Interviewer: The target is a bacterial lipocalin-like domain-containing protein: MHRFSARMRASLALLVLGMALPWSATMAQPALKDQIVGTWSYVSVDLIRSDGTRIPLFGPNPQGQANFDSNGRYILMTVRAGQAKFASTSRMEGTPEENKAVVLGSIAHFGRYTVDEANRTITFHIETSTFPNWNGTEQKRPFTVTGDELTWQTPASTGDGIAEVVLKRAK

The starting binder is a nanobody: QWQLVESGGGLVQAGGSLRLSCTASGFTSAILLMGWYRQTAGNEREWVAFIDYAGYPMYADSVKGRFTISRDNAKNTVYLQMNSLKPEDTAVYYCAALDMDNLKFSWGQGTPVTVSS

Folding the sequences together gives this model.
Amino acid sequence: MHRFSARMRASLALLVLGMALPWSATMAQPALKDQIVGTWSYVSVDLIRSDGTRIPLFGPNPQGQANFDSNGRYILMTVRAGQAKFASTSRMEGTPEENKAVVLGSIAHFGRYTVDEANRTITFHIETSTFPNWNGTEQKRPFTVTGDELTWQTPASTGDGIAEVVLKRAK
Amino acid sequence: QWQLVESGGGLVQAGGSLRLSCTASGFTSAILLMGWYRQTAGNEREWVAFIDYAGYPMYADSVKGRFTISRDNAKNTVYLQMNSLKPEDTAVYYCAALDMDNLKFSWGQGTPVTVSS
Repeated sequence: MHRFSARMRASLALLVLGMALPWSATMAQPALKDQIVGTWSYVSVDLIRSDGTRIPLFGPNPQGQANFDSNGRYILMTVRAGQAKFASTSRMEGTPEENKAVVLGSIAHFGRYTVDEANRTITFHIETSTFPNWNGTEQKRPFTVTGDELTWQTPASTGDGIAEVVLKRAK
Repeated sequence: QWQLVESGGGLVQAGGSLRLSCTASGFTSAILLMGWYRQTAGNEREWVAFIDYAGYPMYADSVKGRFTISRDNAKNTVYLQMNSLKPEDTAVYYCAALDMDNLKFSWGQGTPVTVSS
């Protein structure tokens, strides 16, 4: 790992005085956007309460994928594992409870994404969502990415906690 | 208006059983989770169990294997079967429901449970 450490107080002074730092052998880190590109499988979607309690919003084993392409487009889908099948073979003939369970247990949307490297946030620019009230809206997400793990959170908002999404890189 | 009404609390000997129930009324929005917290005097509320709309139960470690949560979606009712009760289970038990839209909990008035040794 090559980087200026926190112990480089002289480097901070050099930073203040401009970029007169000597060239160093570099092991370039990919930009955060480049690290996000690819396909990711969902590991967890939890509401983290202020008391530390974690509540799995899509059950203990959420299913789904998020894909981020190199052209700044994304698609994601999240589904509860083990959702009950409809009694009818027709998708259009669910009971009210069956229909409600599908709505409560699934979300998908796609659009464009941008990454703010300095603030470490992903912004989803939602074109279309299965919850249509999100069409044309933005969702900003603090995130981390380390090799094969991607995590993002809702910002602190109304309600009693923060939603956290954890993903692993697919294959 | 919506509200949560608990029942089934009481006094029981250690090793005994109680069944709590909680009915949500007046809700027109989606209730993602229903469940239970408990509170002893001088302490913060402690999570006990949740069940989501699909019937997936979640338990605090302190009650796993002794408590069973279940839900009847048609009645908007959650049940907590409490077996092998210990004096440490003595608390006021509060029903809780999570609204999917705002991720806020609604709370019942509480039902006291006393487990005597």

Where do they meet?

Designer: The site includes target strand residues Leu47, Arg49, Thr53, Ile55 and Pro56, loops bearing Leu57, Pro60, Arg80 and Asp160, and a helix with Ala101 and Leu104. The nanobody uses its three CDR loops and some framework. Numbering is sequential along each chain, with no antibody scheme. Every structure and outcome here is computed, and none is measured.

Interviewer: What does the substitution Y53M do?

Designer: Binder Tyr53, in CDR2, rests against target Ala101 and Leu104. With methionine, the design ranks far lower, and the model cannot place it reliably. A flexible chain probably cannot replace the broad ring against the helix.

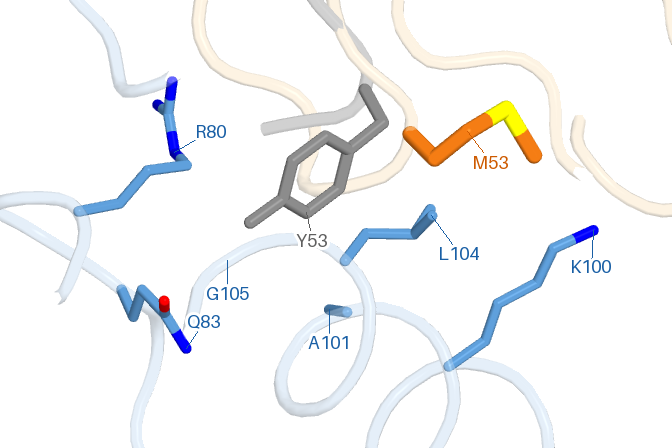
Y53M near target Ala101 and Leu104, with the old side chain gray, the new one orange and target residues blue. Throughout, dashed lines are the polar contacts of just the one model drawn; the text follows the consensus of the predictions, so the two can differ.

Interviewer: And L32Y, in CDR1?

Designer: Binder Leu32 only grazes target Leu57. This variant ranks higher and becomes the parent sequence, the one that further substitutions build on. Tyr32 lies against target Leu57 and Leu104 and hydrogen-bonds to Arg80 and the Leu57 backbone, apparently filling space that leucine leaves open. Elsewhere, binder Leu103 reaches target Leu47, while binder Met100 leaves target Leu104.

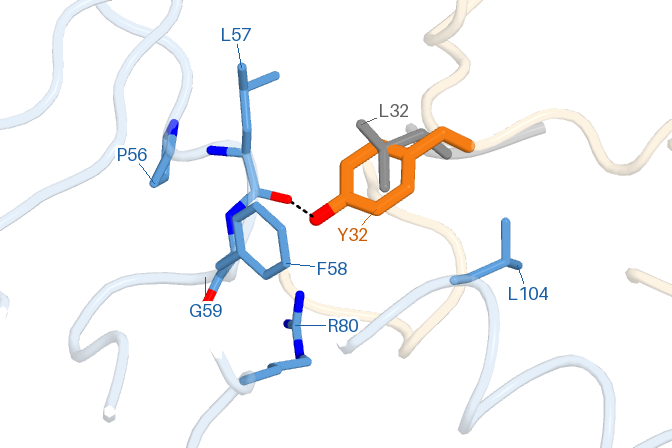
L32Y beside target Leu57, Arg80 and Leu104.

Interviewer: What about Y53D?

Designer: That trades the ring on target Ala101 and Leu104 for a short acid. By the model, the design is far less likely to bind, and it has no dependable pose. A charged group seems poorly suited to this nonpolar patch.

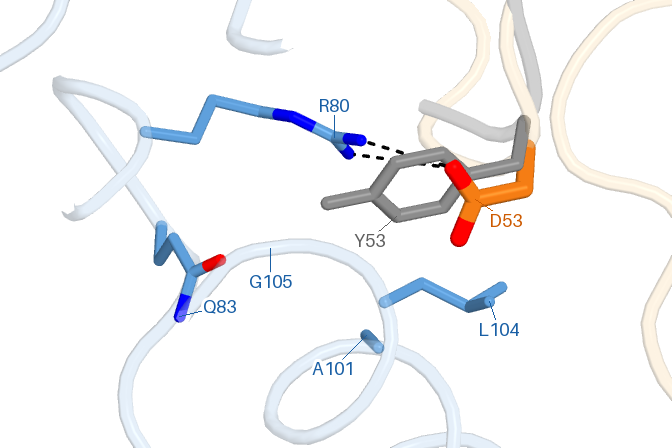
Y53D with target Arg80, Ala101 and Leu104.

Interviewer: Suppose Y53I comes with A54Q?

Designer: Next to the binder's helix-facing Tyr53, Ala54 touches target Arg80. The pair ranks lower. Gln54 adds a hydrogen bond to Arg80, but Ile53 hardly reaches target Leu104. The missing ring is the likely cost, though this round does not separate the substitutions.

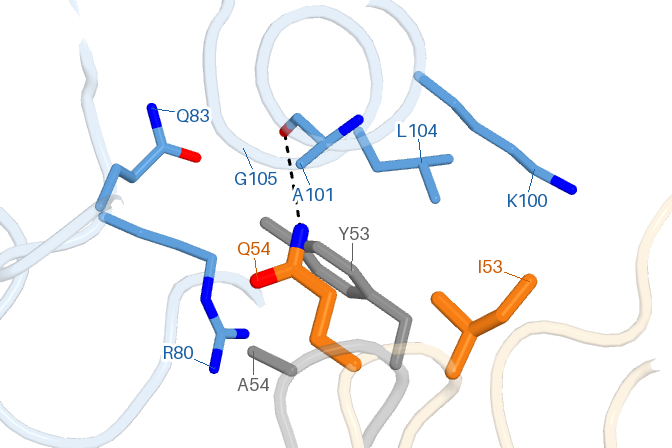
Y53I and A54Q near target Arg80, Ala101 and Leu104.

Interviewer: And A54Q with Y32I?

Designer: Binder Ala54 meets target Arg80, and binder Tyr32 engages target Leu57, Arg80 and Leu104. The ranking is about level, so the parent sequence stays. Ile32 only brushes those leucines, and binder Leu103 leaves target Leu47. However, Gln54 hydrogen-bonds to the target's Ala101 backbone, and binder Tyr53 to target Glu97. Gains and losses may cancel.

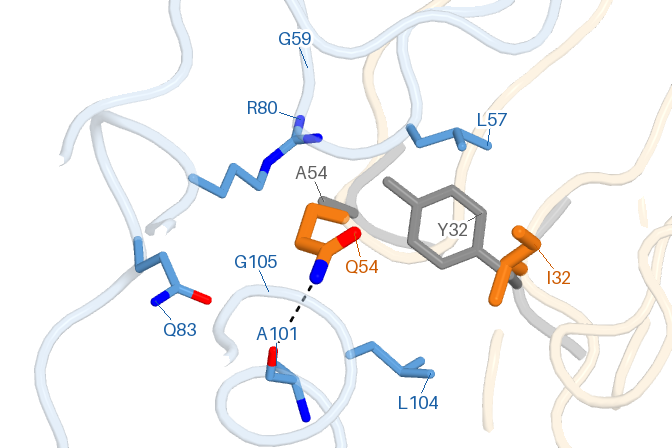
Y32I and A54Q among target Leu57, Arg80, Ala101 and Leu104.

Interviewer: What happens with L33T and L103Y?

Designer: Binder Leu33 sits on target Ile55, and Leu103, in CDR3, on target Leu47. The result ranks far higher and is the new parent sequence. Thr33 keeps the Ile55 contact, though binder Phe105 loses it. Tyr103 spans target Leu47 and Ala163, and its backbone hydrogen-bonds to target Arg49. That wider coverage plausibly helps, but the credit belongs to the pair.

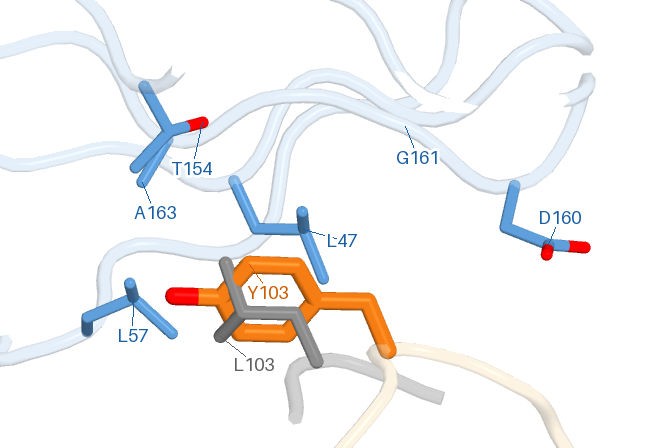
L103Y beside target Leu47, Asp160, Gly161 and Ala163.

Interviewer: How do Y32F and Y103L fare?

Designer: Binder Tyr32 now touches target Leu104 and Leu57, bonding to the latter's backbone, while Tyr103 has the contacts just described. This combination ranks lower. Phe32 retains only packing against target Leu57, and Leu103 only against target Leu47. Either loss could matter, and binder Phe105 returning to target Ile55 evidently does not compensate.

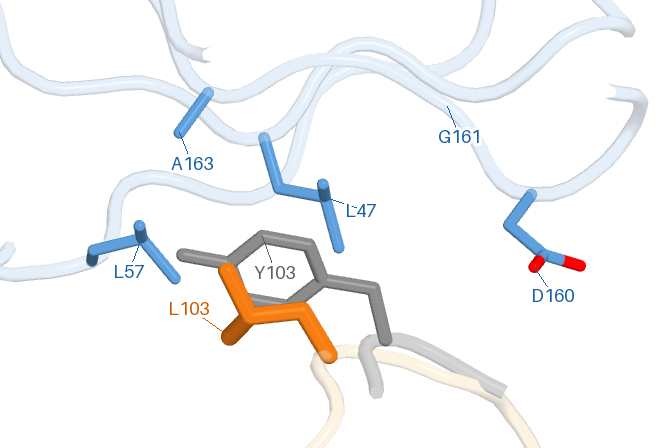
Y103L near target Leu47 and Ala163.

Interviewer: What about Y32L with T33L?

Designer: These replace the tyrosine on target Leu57 and Leu104 and the threonine on target Ile55. The model makes this variant less likely to bind. Leu33 still meets Ile55, but Leu32 touches only Leu104. Giving up both the packing and the hydrogen bond at Leu57 may explain the drop.

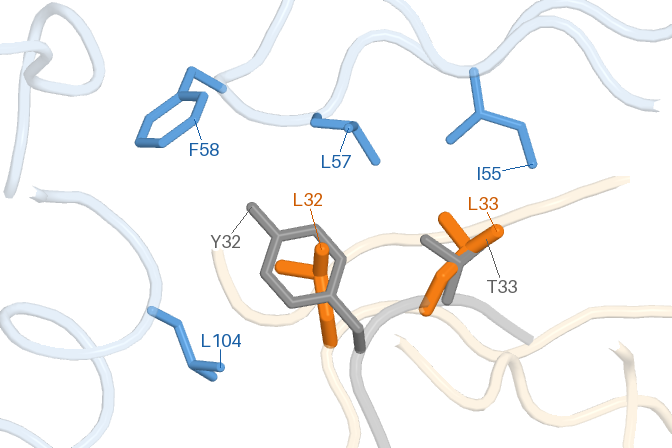
Y32L and T33L with target Ile55, Leu57 and Leu104.

Interviewer: And Y32L with Y103M?

Designer: Binder Tyr32 covers target Leu57 and Leu104, and binder Tyr103 covers target Leu47 and Ala163. Replacing both ranks lower. Leu32 touches target Leu57, Met103 touches target Leu47 and Leu57, and binder Phe105 regains target Ile55. The hydrogen bonds from both positions disappear, however, suggesting that nonpolar character alone is not enough.

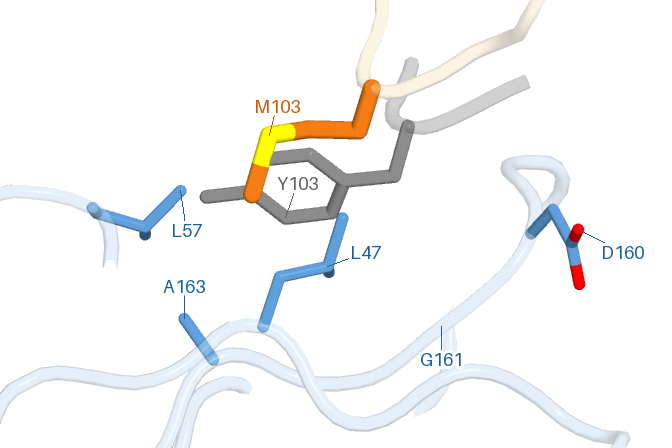
Y103M beside target Leu47, Leu57 and Ala163.

Interviewer: What if Y32F is paired with T33L?

Designer: Again, binder Tyr32 starts on target Leu57 and Leu104, and binder Thr33 on target Ile55. This pair ranks higher and is carried forward. Phe32 rests on Leu57 without a hydrogen bond, and Leu33 on Ile55. Binder Phe50 gains target Thr53, and binder Asn102 bonds backbone to backbone with target Asp160, while binder Tyr103 leaves target Ala163. The variant with Y32L and T33L differs only at position 32, so phenylalanine outranks leucine there, perhaps because a ring fits better.

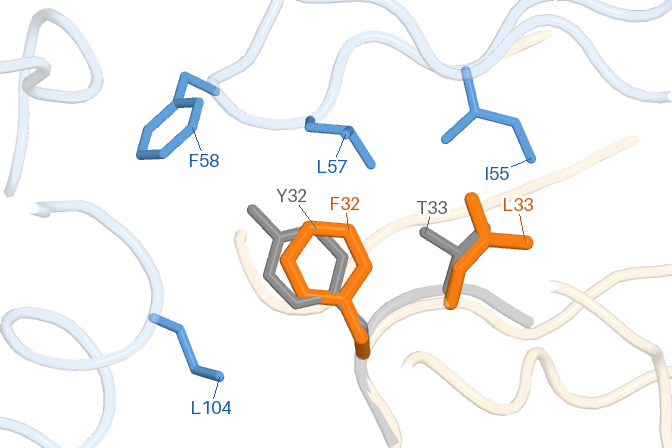
Y32F and T33L near target Ile55, Leu57 and Leu104.

Interviewer: From there, what do L33A and Y103L do?

Designer: Binder Leu33 contacts target Ile55, while binder Tyr103 now lies along target Leu47, Asp160 and Gly161 and bonds to Arg49. The variant ranks lower. Ala33 makes no lasting contact, and Leu103 keeps only Leu47. Binder Met58, Leu98 and Phe105 pick up Ile55, but the new Phe50 and Asn102 contacts vanish. The smaller side chains probably leave the interface underfilled.

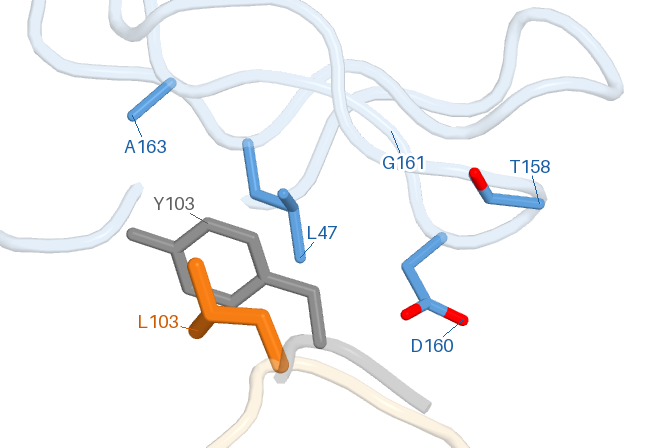
Y103L with target Leu47, Asp160 and Gly161.

Interviewer: How about L33H and Y56I?

Designer: Binder Leu33 sits on target Ile55, and Tyr56, in CDR2, on target Pro56 and Pro60. Binding becomes far less likely, by the model. The pose shifts, with His33 skimming target Pro56, Leu57 and Arg80, and Ile56 scarcely reaching Pro60. CDR3 gains some contacts, but binder Phe32, Tyr37 and Phe50 lose theirs with target Leu57, Asp51 and Thr53, respectively. A polar residue near Ile55, the lost ring on the prolines, or both could be responsible.

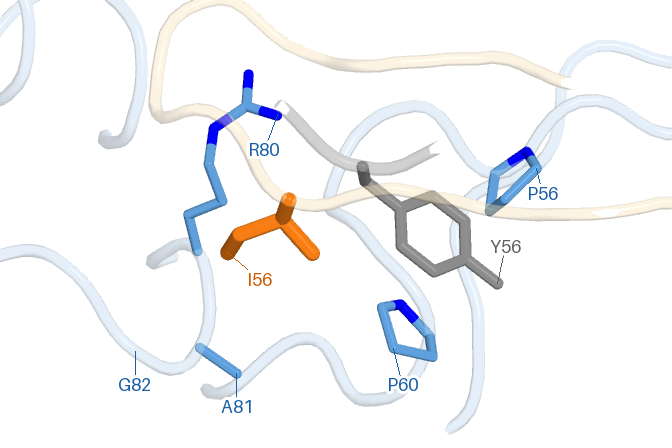
Y56I beside target Pro56, Pro60 and Arg80.

Interviewer: And N102D alone?

Designer: Binder Asn102 makes the backbone hydrogen bond with target Asp160. Aspartate ranks lower. It loses that bond and only grazes target Gly159, possibly because the two acids repel. Binder Phe50 also leaves target Thr53, although binder Tyr103 and Phe105 regain target Ala163 and Ile55.

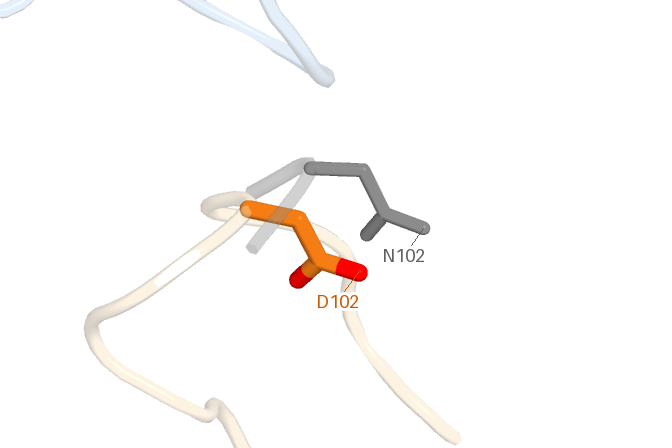
N102D, with no target residue near enough to be drawn.

Interviewer: What comes of Y53D with A54T?

Designer: Binder Tyr53 leans on target Ala101 and Leu104, and binder Ala54 on target Arg80. This design ranks far lower. Thr54 still touches Arg80, and Asp53 even forms a salt bridge with it. That charge pair apparently cannot make up for the lost packing on the helix.

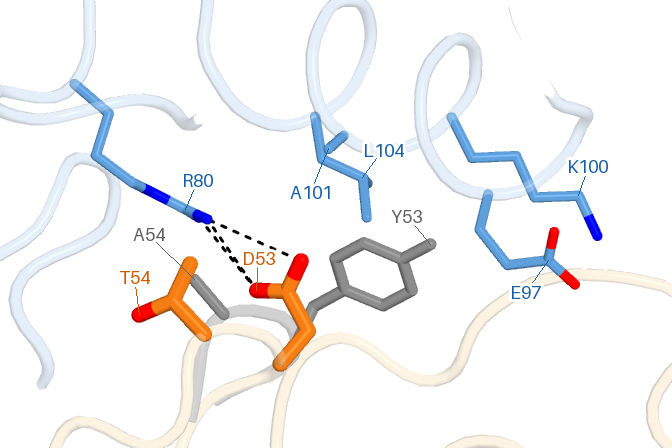
Y53D and A54T near target Arg80, Ala101 and Leu104.

Interviewer: What does L98F do in CDR3?

Designer: Binder Leu98 contacts target Leu47. With phenylalanine, the model finds the design far less likely to bind. Phe98 still touches Leu47, so its own contact does not explain the fall. Binder Phe50 and Asn102 lose target Thr53 and Asp160, hinting that the extra bulk disturbs the surrounding fit.

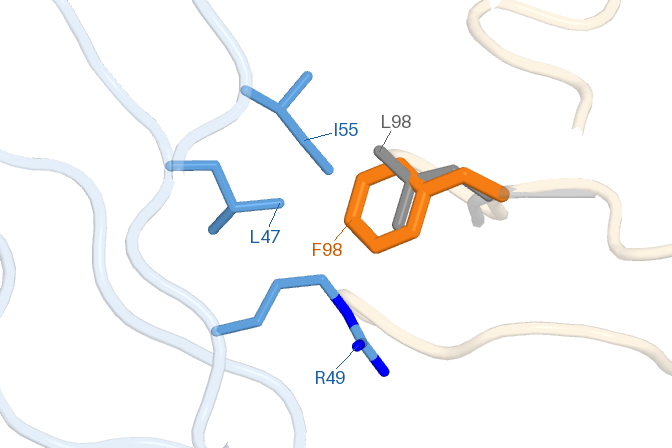
L98F among target Leu47, Arg49 and Ile55.

Interviewer: And S29A with A30P?

Designer: Binder Ser29 has no consistent contact, and Ala30 just brushes target Lys100. The ranking is essentially unchanged, and neither substitution is kept. Pro30 settles against Lys100, while Ala29 only grazes it. This edge of the interface seems to contribute little.

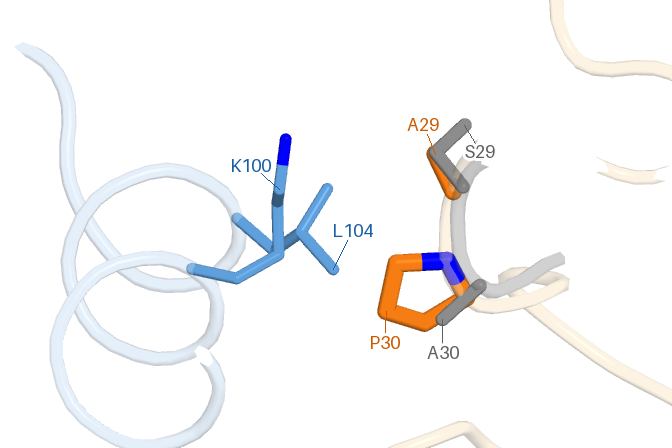
S29A and A30P near target Lys100 and Leu104.

Interviewer: How do F32W and L33V compare with the parent sequence?

Designer: Binder Phe32 and Leu33 lie on target Leu57 and Ile55. Their replacements rank lower. Val33 keeps Ile55, and Trp32 touches target Leu57 and Leu104 and hydrogen-bonds to the Leu57 backbone. Binder Phe50 loses target Thr53, but the contacts offer no clear explanation.

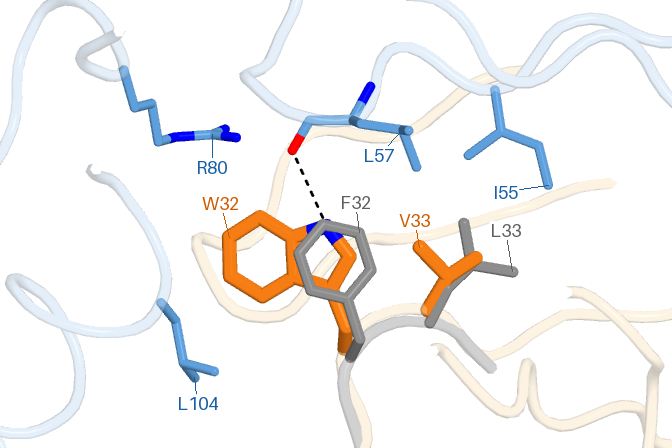
F32W and L33V with target Ile55, Leu57 and Leu104.

Interviewer: What about Y56I with M58E?

Designer: Binder Tyr56 covers target Pro56 and Pro60, and binder Met58 also touches Pro56. The variant ranks far lower, with no trustworthy placement on the target. Removing a ring and adding a charge probably spoils the packing on the prolines, though each substitution's share is unknown.

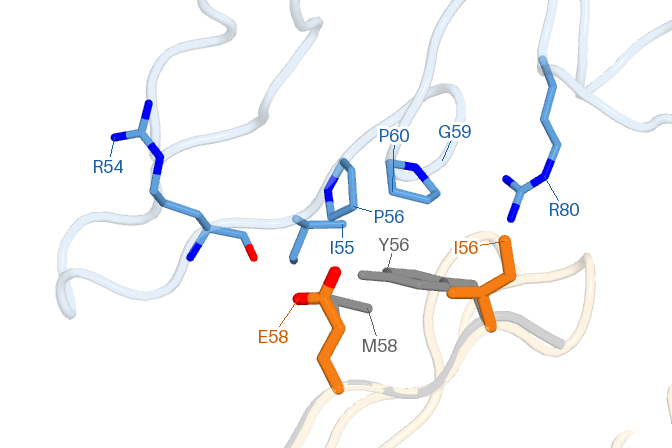
Y56I and M58E laid onto the earlier design's pose, near target Pro56 and Pro60.

Interviewer: Which design ranks highest overall?

Designer: The one from the round pairing Y32F with T33L: QWQLVESGGGLVQAGGSLRLSCTASGFTSAIFLMGWYRQTAGNEREWVAFIDYAGYPMYADSVKGRFTISRDNAKNTVYLQMNSLKPEDTAVYYCAALDMDNYKFSWGQGTPVTVSS

It ranks far higher than the start, with a confidently predicted interface. Position 33 is back to leucine, so the net substitutions are L32F and L103Y.

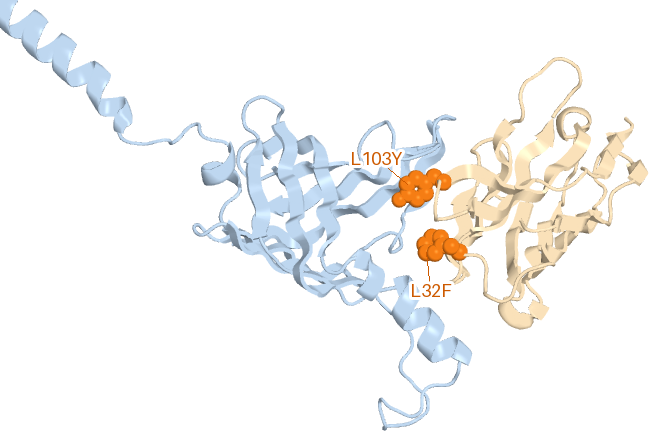
The final complex, with the target pale blue, the binder pale orange and the side chains changed by L32F and L103Y as orange spheres.

Interviewer: So what does this target want from a binder?

Designer: The predictions favor aromatic rings on its nonpolar patches: binder Tyr53 on target Ala101 and Leu104, Phe32 or Tyr32 on target Leu57, Tyr56 on the target prolines, and Tyr103 on target Leu47. The evidence for positions 56 and 103 comes only from paired substitutions. Leucine suits binder position 98, and leucine or threonine at 33 can cover target Ile55.

Around these, the top design pairs binder Asp52 with target Arg80, binder Tyr37 with target Asp51, and the backbones of binder Asn102 and Tyr103 with target Asp160 and Arg49. Binder Trp47, Phe50, Met58 and Phe105 add packing, though none is varied alone.

The predictions disfavor replacing Tyr53, putting aspartate at 102 or enlarging Leu98 to phenylalanine. Combinations carrying Trp32, Ala33, His33 or Glu58 also rank lower. An added hydrogen bond or salt bridge does not reliably raise the ranking, especially when it comes at the expense of a well-placed ring.